Researcher: The target is a DUF3368 domain-containing protein from a Euryarchaeota archaeon: MKAVADASALLSLEYMGALEDTLGIADIYTTGSVEEELNEIAGFRDEKSGIAKKILTHISDGKIKRIEMKGEAYPVNVGMSQCLALCISAKIPVMLTDDTDASYHLGRIAAQKGIKMRMCASVLVELIRAGKMSPHAAKVKLDELIKKRSWESGIMEVLARRYLEDGEW
The starting design is a 66-residue minibinder: MSEELKKVIEEAKEKLSPEQFELLMKFLNESKLSDEDKVEFAKNILDSDDDDFIKKMFKKVFGNFS

Predicted complex (target, then binder):
């Protein structure tokens, strides 16, 4: 599986302790602007900064492939626009994001270009299908993600859980 | 909050179940979308022919979700 991940998706994958398993089954790409965003986050002194530093190690090791991109002028942050542009230019069929506002703005363009926008929870389904994770273990990781991101009783919890309940959309 | 947003929220309260309305409101309150974009989102949810409210929300938020 090949996917471009933005900062929100990379943070989510590490929050649920699934990033290393994901790198074992998928070719994950990102952009220089996402790396810059992660560097800014790593400069703080909270749990999120520690997560960002772990992700940056994977970028520096080449386990997450960082590509420099020209920005596209979309009504979202530069990191999101560059991720979609990378999907289009490199013909990578999946963009991973947990940013609903950006997904709302980019979804039509992605669909027109044949790019699937997915939440990071979709990777748990891929890990189950690959025989790398049990459905029970995937549910435990999703529960942890929801707690770590404070998604409880909100739309993000509902959307993320649908992946495991239905196995698809 | 714009007057048009207030009107569409009132329409949503009438047309949706309490549970569906609560989910819509959580999205609109958490979102950084403009009032104009929030109005468009809510109108698209209310006007959709799809029976499954959660599926409608998902498609409108993520576009192509498979």
């Amino acid at each position: 599986m090949k996917a471009v991940a933005d900062a929100s998706a990379l943070l989510s994958l590490e929050y649920m302790g699934a990033l290393e398993d994901t790198l074992g089954i998928a070719d994950i790409y990102t952009t220089g602007s996402v790396e810059e965003e992660l560097n800014e986050i790593a400069g703080f002194r909270d749990e999120k900064s520690g997560i960002a530093k772990k992700i940056l190690t994977h970028i520096s090791d080449g386990k997450i492939k960082r590509i420099e991109m020209k920005g596209e002028a979309y009504p979202v942050n530069v990191g999101m626009s560059q991720c979609l542009a990378l999907c289009i230019s490199a013909k990578i069929p999946v963009m991973l994001t947990d940013d609903t506002d950006a997904s709302y703005h980019l979804g039509r363009i992605a669909a027109q270009k044949g790019i699937k926008m997915r939440m990071c929870a979709s990777v748990l389904v891929e890990l189950i299908r690959a025989g790398k994770m049990s459905p029970h273990a995937a549910k435990v990781k999703l529960d942890e993600l929801i707690k770590k991101r404070s998604w409880e009783s909100g739309i993000m919890e509902v959307l993320a859980r649908r992946y495991l309940e239905d196995g698809e959309w | 909050m714009s007057e048009e947003l207030k009107k569409v929220i009132e329409e949503a309260k009438e047309k949706l179940s309490p549970e569906q309305f609560e989910l819509l409101m959580k999205f609109l309150n958490e979102s950084k979308l403009s009032d104009e974009d929030k109005v468009e989102f809510a109108k698209n949810i209310l006007d959709s022919d799809d029976d499954d409210f959660i599926k409608k929300m998902f498609k409108k938020v993520f576009g192509n979700f498979s």
Where does it sit?

Modeller: Mainly against two helical stretches of the target, T100 to A111 and I155 to D166, with M117, M119 and W169 nearby. Residues numbered up to 66 here are the binder's, and higher numbers are the target's. All structures and binding outcomes are computed, not measured.

Researcher: Is there any binding benefit from V61I?

Modeller: Yes, a predicted benefit, so it enters the baseline, the best design so far. In helix 4, both valine and isoleucine rest against the target's T100 and form a backbone hydrogen bond with Y104. The extra carbon may fill this spot better, though position 61 gains no partner and the binder's F62 loses touch with L159.

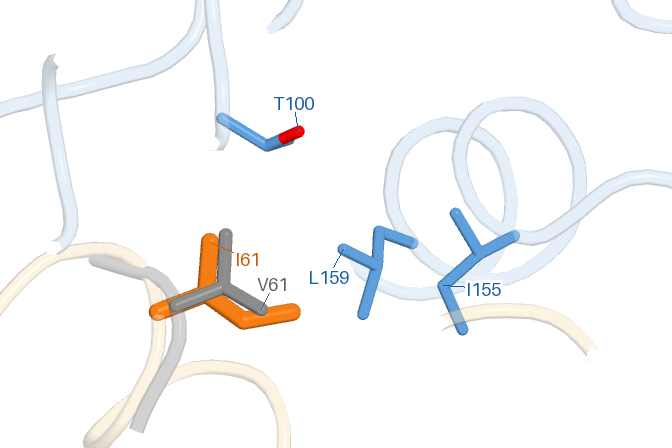
V61I near T100, I155 and L159, with the old side chain gray, the new one orange and target residues blue. Here and below, any dashes link polar atoms that lie close in one sampled model; some don't hold up in repeat predictions, and the text doesn't count them.

Researcher: Is the L33W variant worth synthesizing if my goal is tighter binding?

Modeller: No, it probably binds worse. The loop leucine lies against the target's D101, Y104 and H105. Tryptophan keeps Y104 and hydrogen-bonds to the backbone of T100 and D101, while the binder's L23, F27 and E40 gain contacts. However, H105 is let go, K32 loses its backbone bond to D101, and F41 leaves Y104. The large ring seems to displace its neighbours.

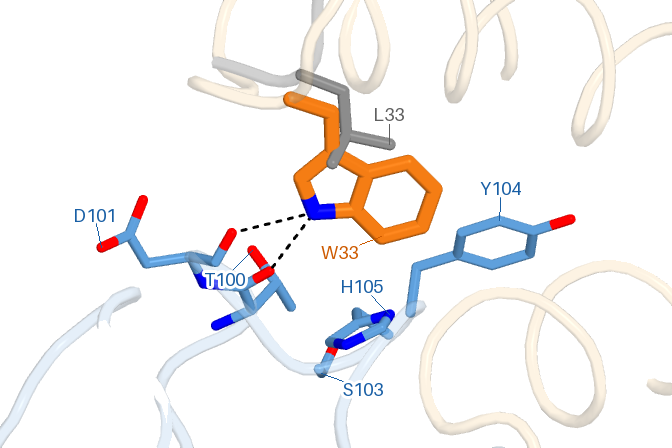
L33W beside the target's T100, D101, S103, Y104 and H105.

Researcher: Would D37V make a stronger or a weaker candidate?

Modeller: Weaker, the prediction suggests. Either side chain touches the target's Y104 from helix 3, but with valine the binder's E40 loses its salt bridge to R108. Valine is a poor helix former and may shift this segment.

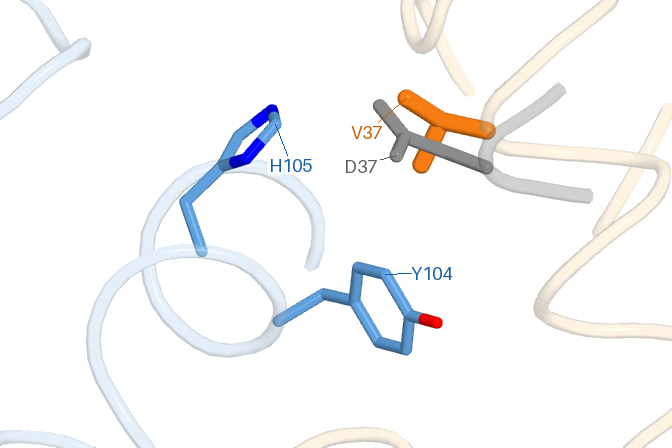
D37V beside the target's Y104 and H105.

Researcher: Is F62L likely to be harmful to binding?

Modeller: Yes, likely harmful. This helix 4 phenylalanine spans the target's S103 and M119, whereas leucine reaches only M119. Contacts also disappear between the binder's L23 and V158, I54 and W169, and F58 and M119. The ring may help seat the whole helix.

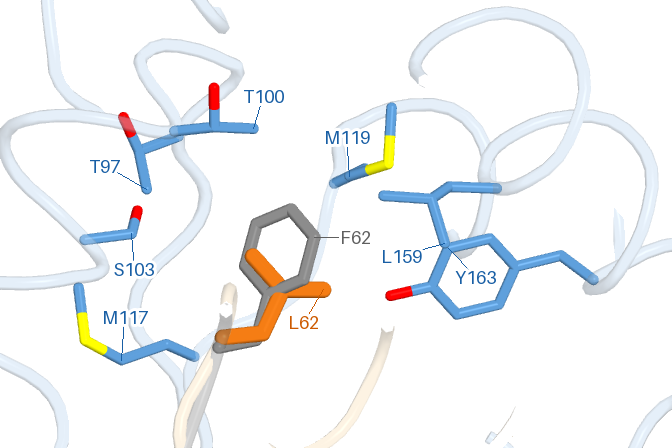
F62L among target residues including S103, M117 and M119.

Researcher: What happens if we go with F27Q+E40D+D52K?

Modeller: Predicted binding gets much weaker, and the binder has no reliable placement. In the baseline, F27 of helix 2 touches the target's I155, E40 bonds to Y104 and R108, and the loop residue D52 pairs with R162. The changes make the first polar, shorten the second and reverse the charge of the third, so the blame cannot be assigned.

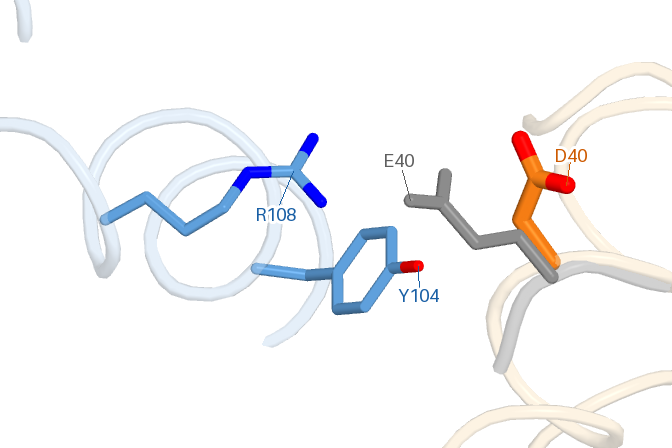
E40D overlaid on the baseline pose, near the target's Y104 and R108.

Researcher: Does binding gain anything from F62V?

Modeller: Nothing. It is a large predicted liability, leaving the binding position uncertain. Valine is smaller still than leucine and fares worse, which suggests that bridging the target's S103 and M119 takes a large side chain.

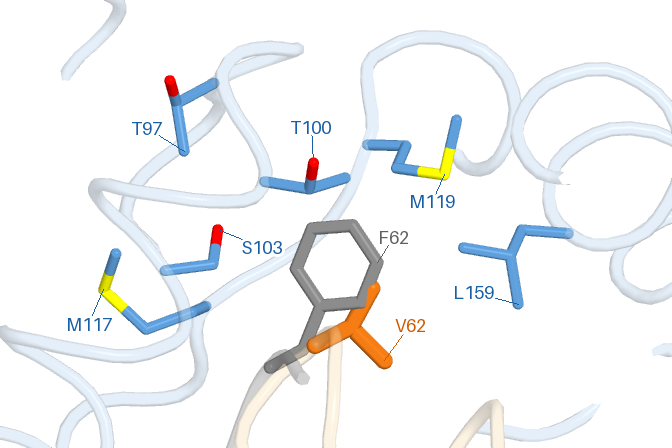
F62V with target residues including T100, S103 and M119.

Researcher: Is F41H worth making for tighter binding?

Modeller: No, it probably binds far worse, and no dependable complex emerges. F41 in helix 3 lies against the target's Y104. Histidine keeps a ring, but a smaller, more polar one, which presumably makes a poorer hydrophobic partner for the tyrosine.

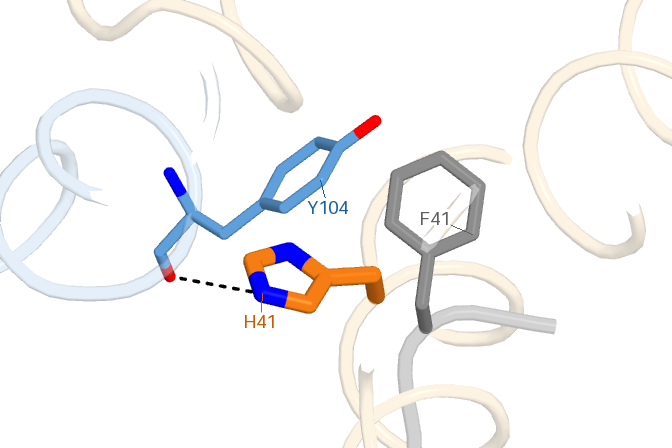
F41H next to the target's Y104.

Researcher: Is I61K a stronger or a weaker candidate?

Modeller: Much weaker, it seems, with no clear docking arrangement. Lysine could in principle keep the backbone bond to the target's Y104, but it brings a charge to the spot against T100 where valine and isoleucine fit. Burying that charge is probably costly.

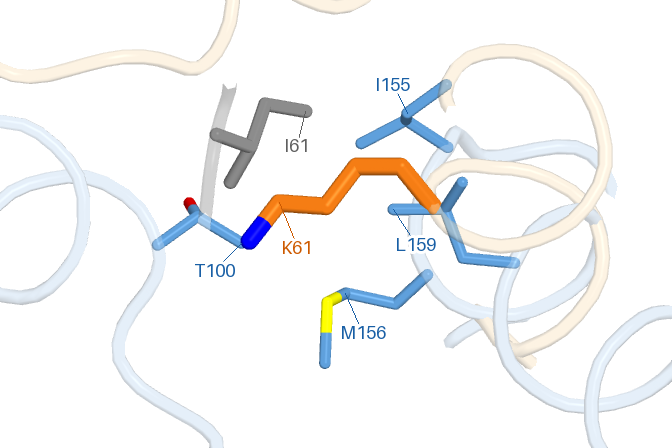
I61K overlaid on the baseline pose, near the target's T100, I155, M156 and L159.

Researcher: Is L23M+L33A+E40D likely to hurt?

Modeller: Yes, likely very harmful, and the modelled placement becomes unreliable. Methionine replaces the helix 2 leucine touching the target's V158, alanine removes most of the side chain covering D101, Y104 and H105, and aspartate has less reach toward R108. Any of these could contribute.

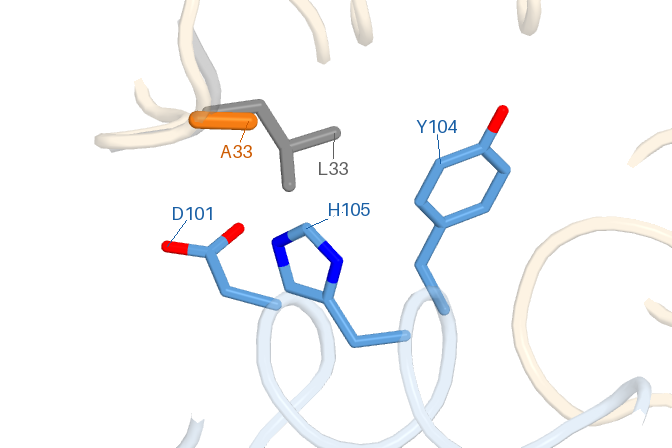
L33A overlaid on the baseline pose, beside the target's D101, Y104 and H105.

Researcher: What happens to binding with F41V?

Modeller: It is predicted to weaken. Valine still touches the target's Y104, but the binder's K55 loses contact with W169. Since valine costs less than histidine, hydrophobic character seems to matter most here, with the full phenyl ring better still.

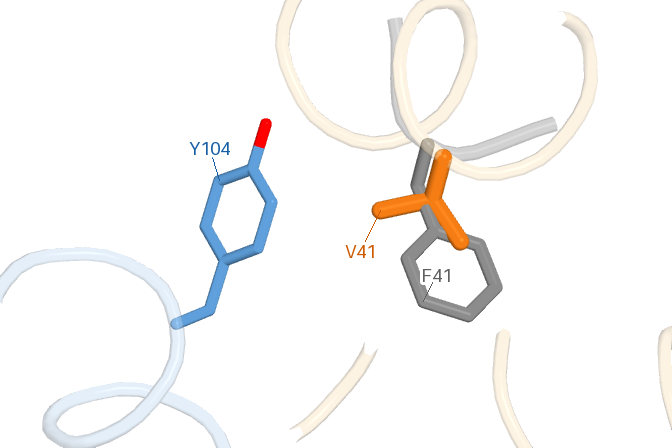
F41V next to the target's Y104.

Researcher: Any benefit from S31K+L33V+F58L?

Modeller: None. The set is a severe predicted liability, without a credible bound arrangement. In the baseline, the loop's S31 hydrogen-bonds to the target's D101, with L33 alongside, and F58 in helix 4 nestles among M119, L159, Y163 and W169. Losing the hydroxyl and shrinking both hydrophobic side chains could each hurt, but their effects are not separated.

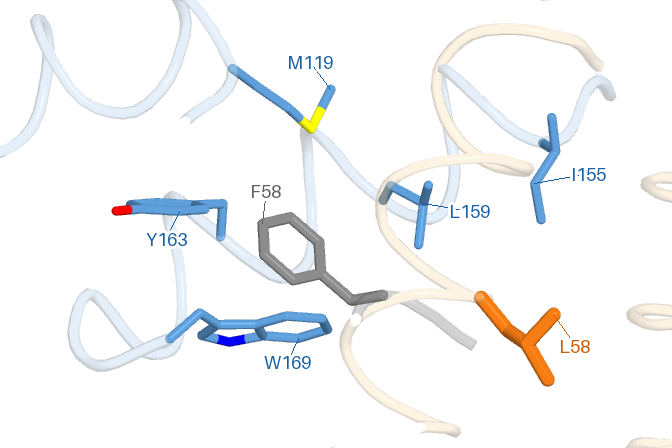
F58L overlaid on the baseline pose, among target residues including M119, L159, Y163 and W169.

Researcher: Would L23I+E40M+D52I be worth synthesizing?

Modeller: No, it probably binds far worse, and where it would sit is unclear. L23I reshapes the side chain against the target's V158, while the other changes remove the acids that pair with R108 and R162. Losing those salt bridges is a plausible cause, though not an isolated one.

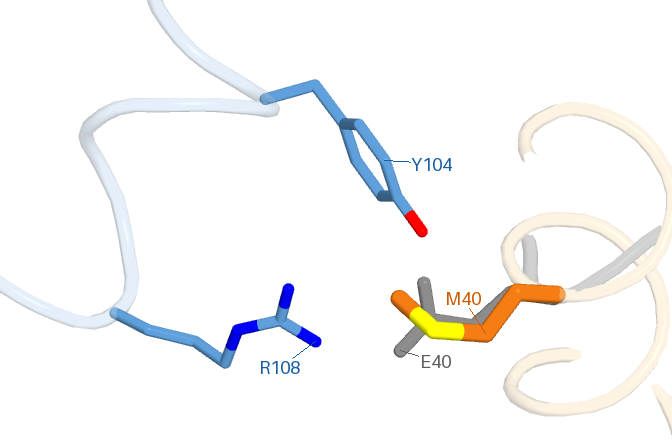
E40M overlaid on the baseline pose, near the target's Y104 and R108.

Researcher: Stronger or weaker with D52Q+K55W+N64I?

Modeller: Weaker, it appears, and the modelled position is doubtful. Glutamine removes the charge facing the target's R162, tryptophan adds bulk where K55 of helix 4 meets W169, and isoleucine replaces a loop asparagine that only grazes K116, M117 and W169. No single change can be blamed.

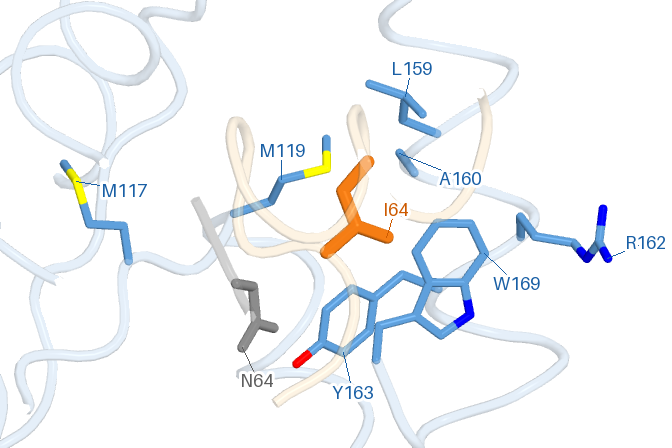
N64I overlaid on the baseline pose, near target residues including M117, M119 and W169.

Researcher: Is D52E likely to be harmful?

Modeller: Yes, likely very harmful, with no trustworthy placement. Aspartate pairs with the target's R162 while lying close to the negative D166. Glutamate keeps the charge, so charge alone is not enough. Its extra length may spoil the pairing, approach D166 or unsettle the binder's loop.

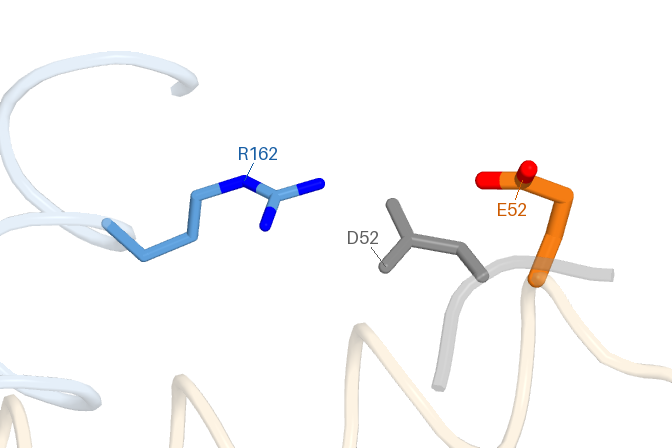
D52E overlaid on the baseline pose, near the target's R162.

Researcher: And if we go with L23W+L33N+S66Q?

Modeller: Predicted binding falls sharply, and no convincing complex forms. Tryptophan may crowd the target's V158, and asparagine puts a polar group where leucine covers D101, Y104 and H105. The terminal S66 has no lasting contact to lose, so I suspect the other changes, without being able to separate them.

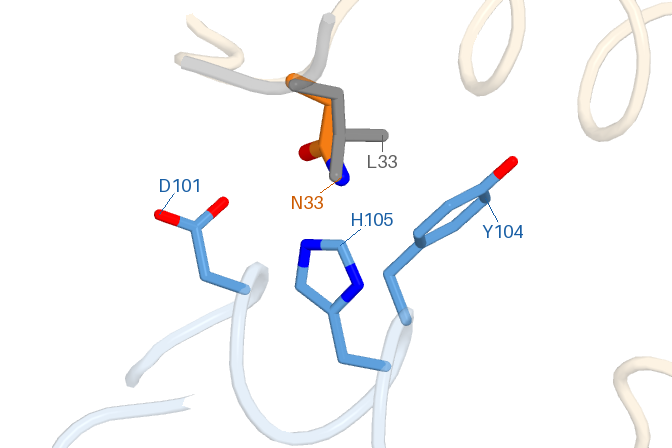
L33N beside the target's D101, Y104 and H105.

Researcher: Is there any binding benefit from Q20D?

Modeller: Yes, a large predicted benefit, and it joins V61I in the baseline. Neither side chain stays in contact with the target. Elsewhere, the binder's K26 gains G154 and F62 gains M117, while F58 loses L159. These shifts hardly explain so large a gain. Position 20 is near the start of helix 2, where a negative charge often stabilizes a helix, so the effect may be indirect.

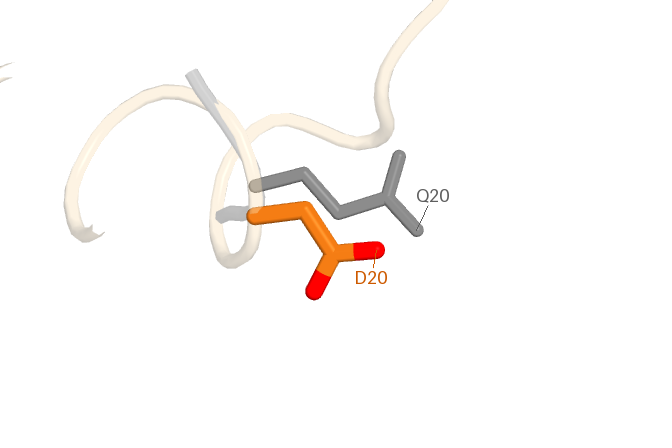
Q20D, with no target residue close enough to be drawn.

Researcher: Is D52Q+K55M+F58L worth making on that baseline?

Modeller: No, it probably binds far worse, and its placement is unresolved. It gives up the salt bridge to the target's R162, alters the side chain against W169, and removes the ring touching M119, Y163 and W169. All of these lie along the same patch, so their shares are unknown.

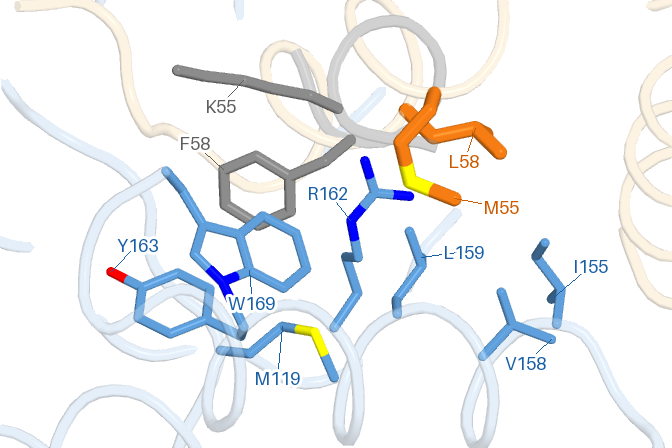
F58L and K55M among target residues including M119, R162, Y163 and W169.

Researcher: Would S17P+L23I+I54V be a stronger or a weaker candidate?

Modeller: Stronger, the prediction says, so all three are kept. Loop position 17 stays clear of the target, though proline may stiffen it. I23 keeps the target's V158 but lets go of I155, and V54 in helix 4 retains V158, R162 and W169. The binder's K26 picks up I155 as E30 stops packing against it. The contacts give no clear cause, and the credit belongs to the set.

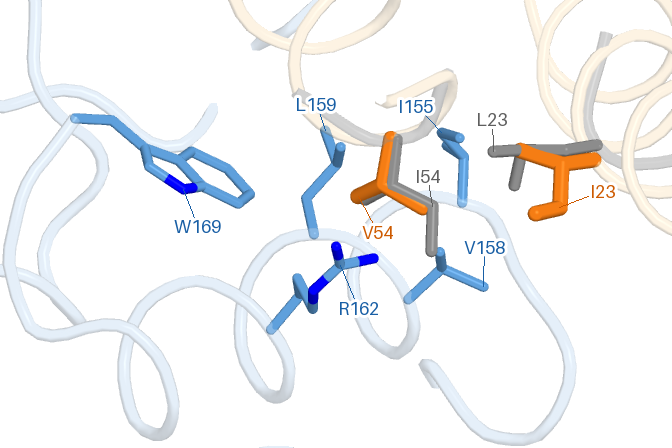
I54V and L23I near the target's I155, V158, L159, R162 and W169.

Researcher: Which design comes out best overall?

Modeller: The one carrying S17P+Q20D+L23I+I54V+V61I. It is predicted to bind far better than the start, with a confidently modelled interface. Its sequence is: MSEELKKVIEEAKEKLPPEDFEILMKFLNESKLSDEDKVEFAKNILDSDDDDFVKKMFKKIFGNFS

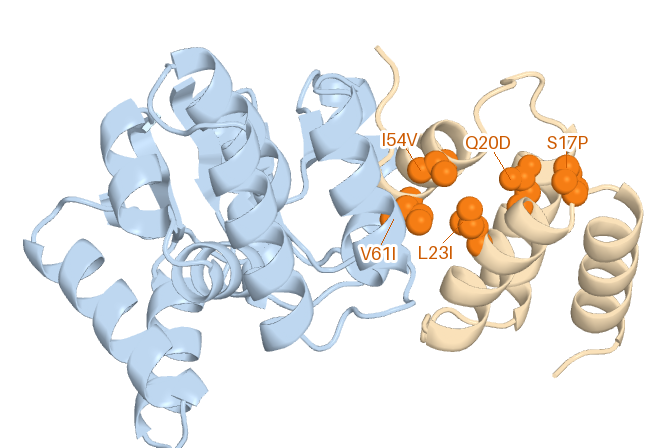
The final complex, with the target pale blue, the binder pale orange and side chains that differ from the start as orange spheres.

Researcher: So what does this target want from a binder?

Modeller: The predictions favor hydrophobic cover around the target's Y104, from leucine at binder position 33 and phenylalanine at 41, with isoleucine at 61 against T100. They favor phenylalanine at 62 across S103, M117 and M119. F58 against M119, Y163 and W169, and F27 against I155, also look worth keeping, although they change only in combinations. Medium or small aliphatic residues at 23 and 54 suit V158.

Around that core, the favored design has D37 beside Y104, E40 paired with R108, and specifically aspartate at 52 for R162. S31 and the K32 backbone hydrogen-bond to D101, while K26, E30 and N64 bond to the target's backbone. Aspartate at 20 is favored despite lying outside the interface.

The predictions argue against smaller or more polar replacements for F41, smaller ones for F62, lysine at 61, tryptophan at 33, valine at 37 and a longer acid at 52.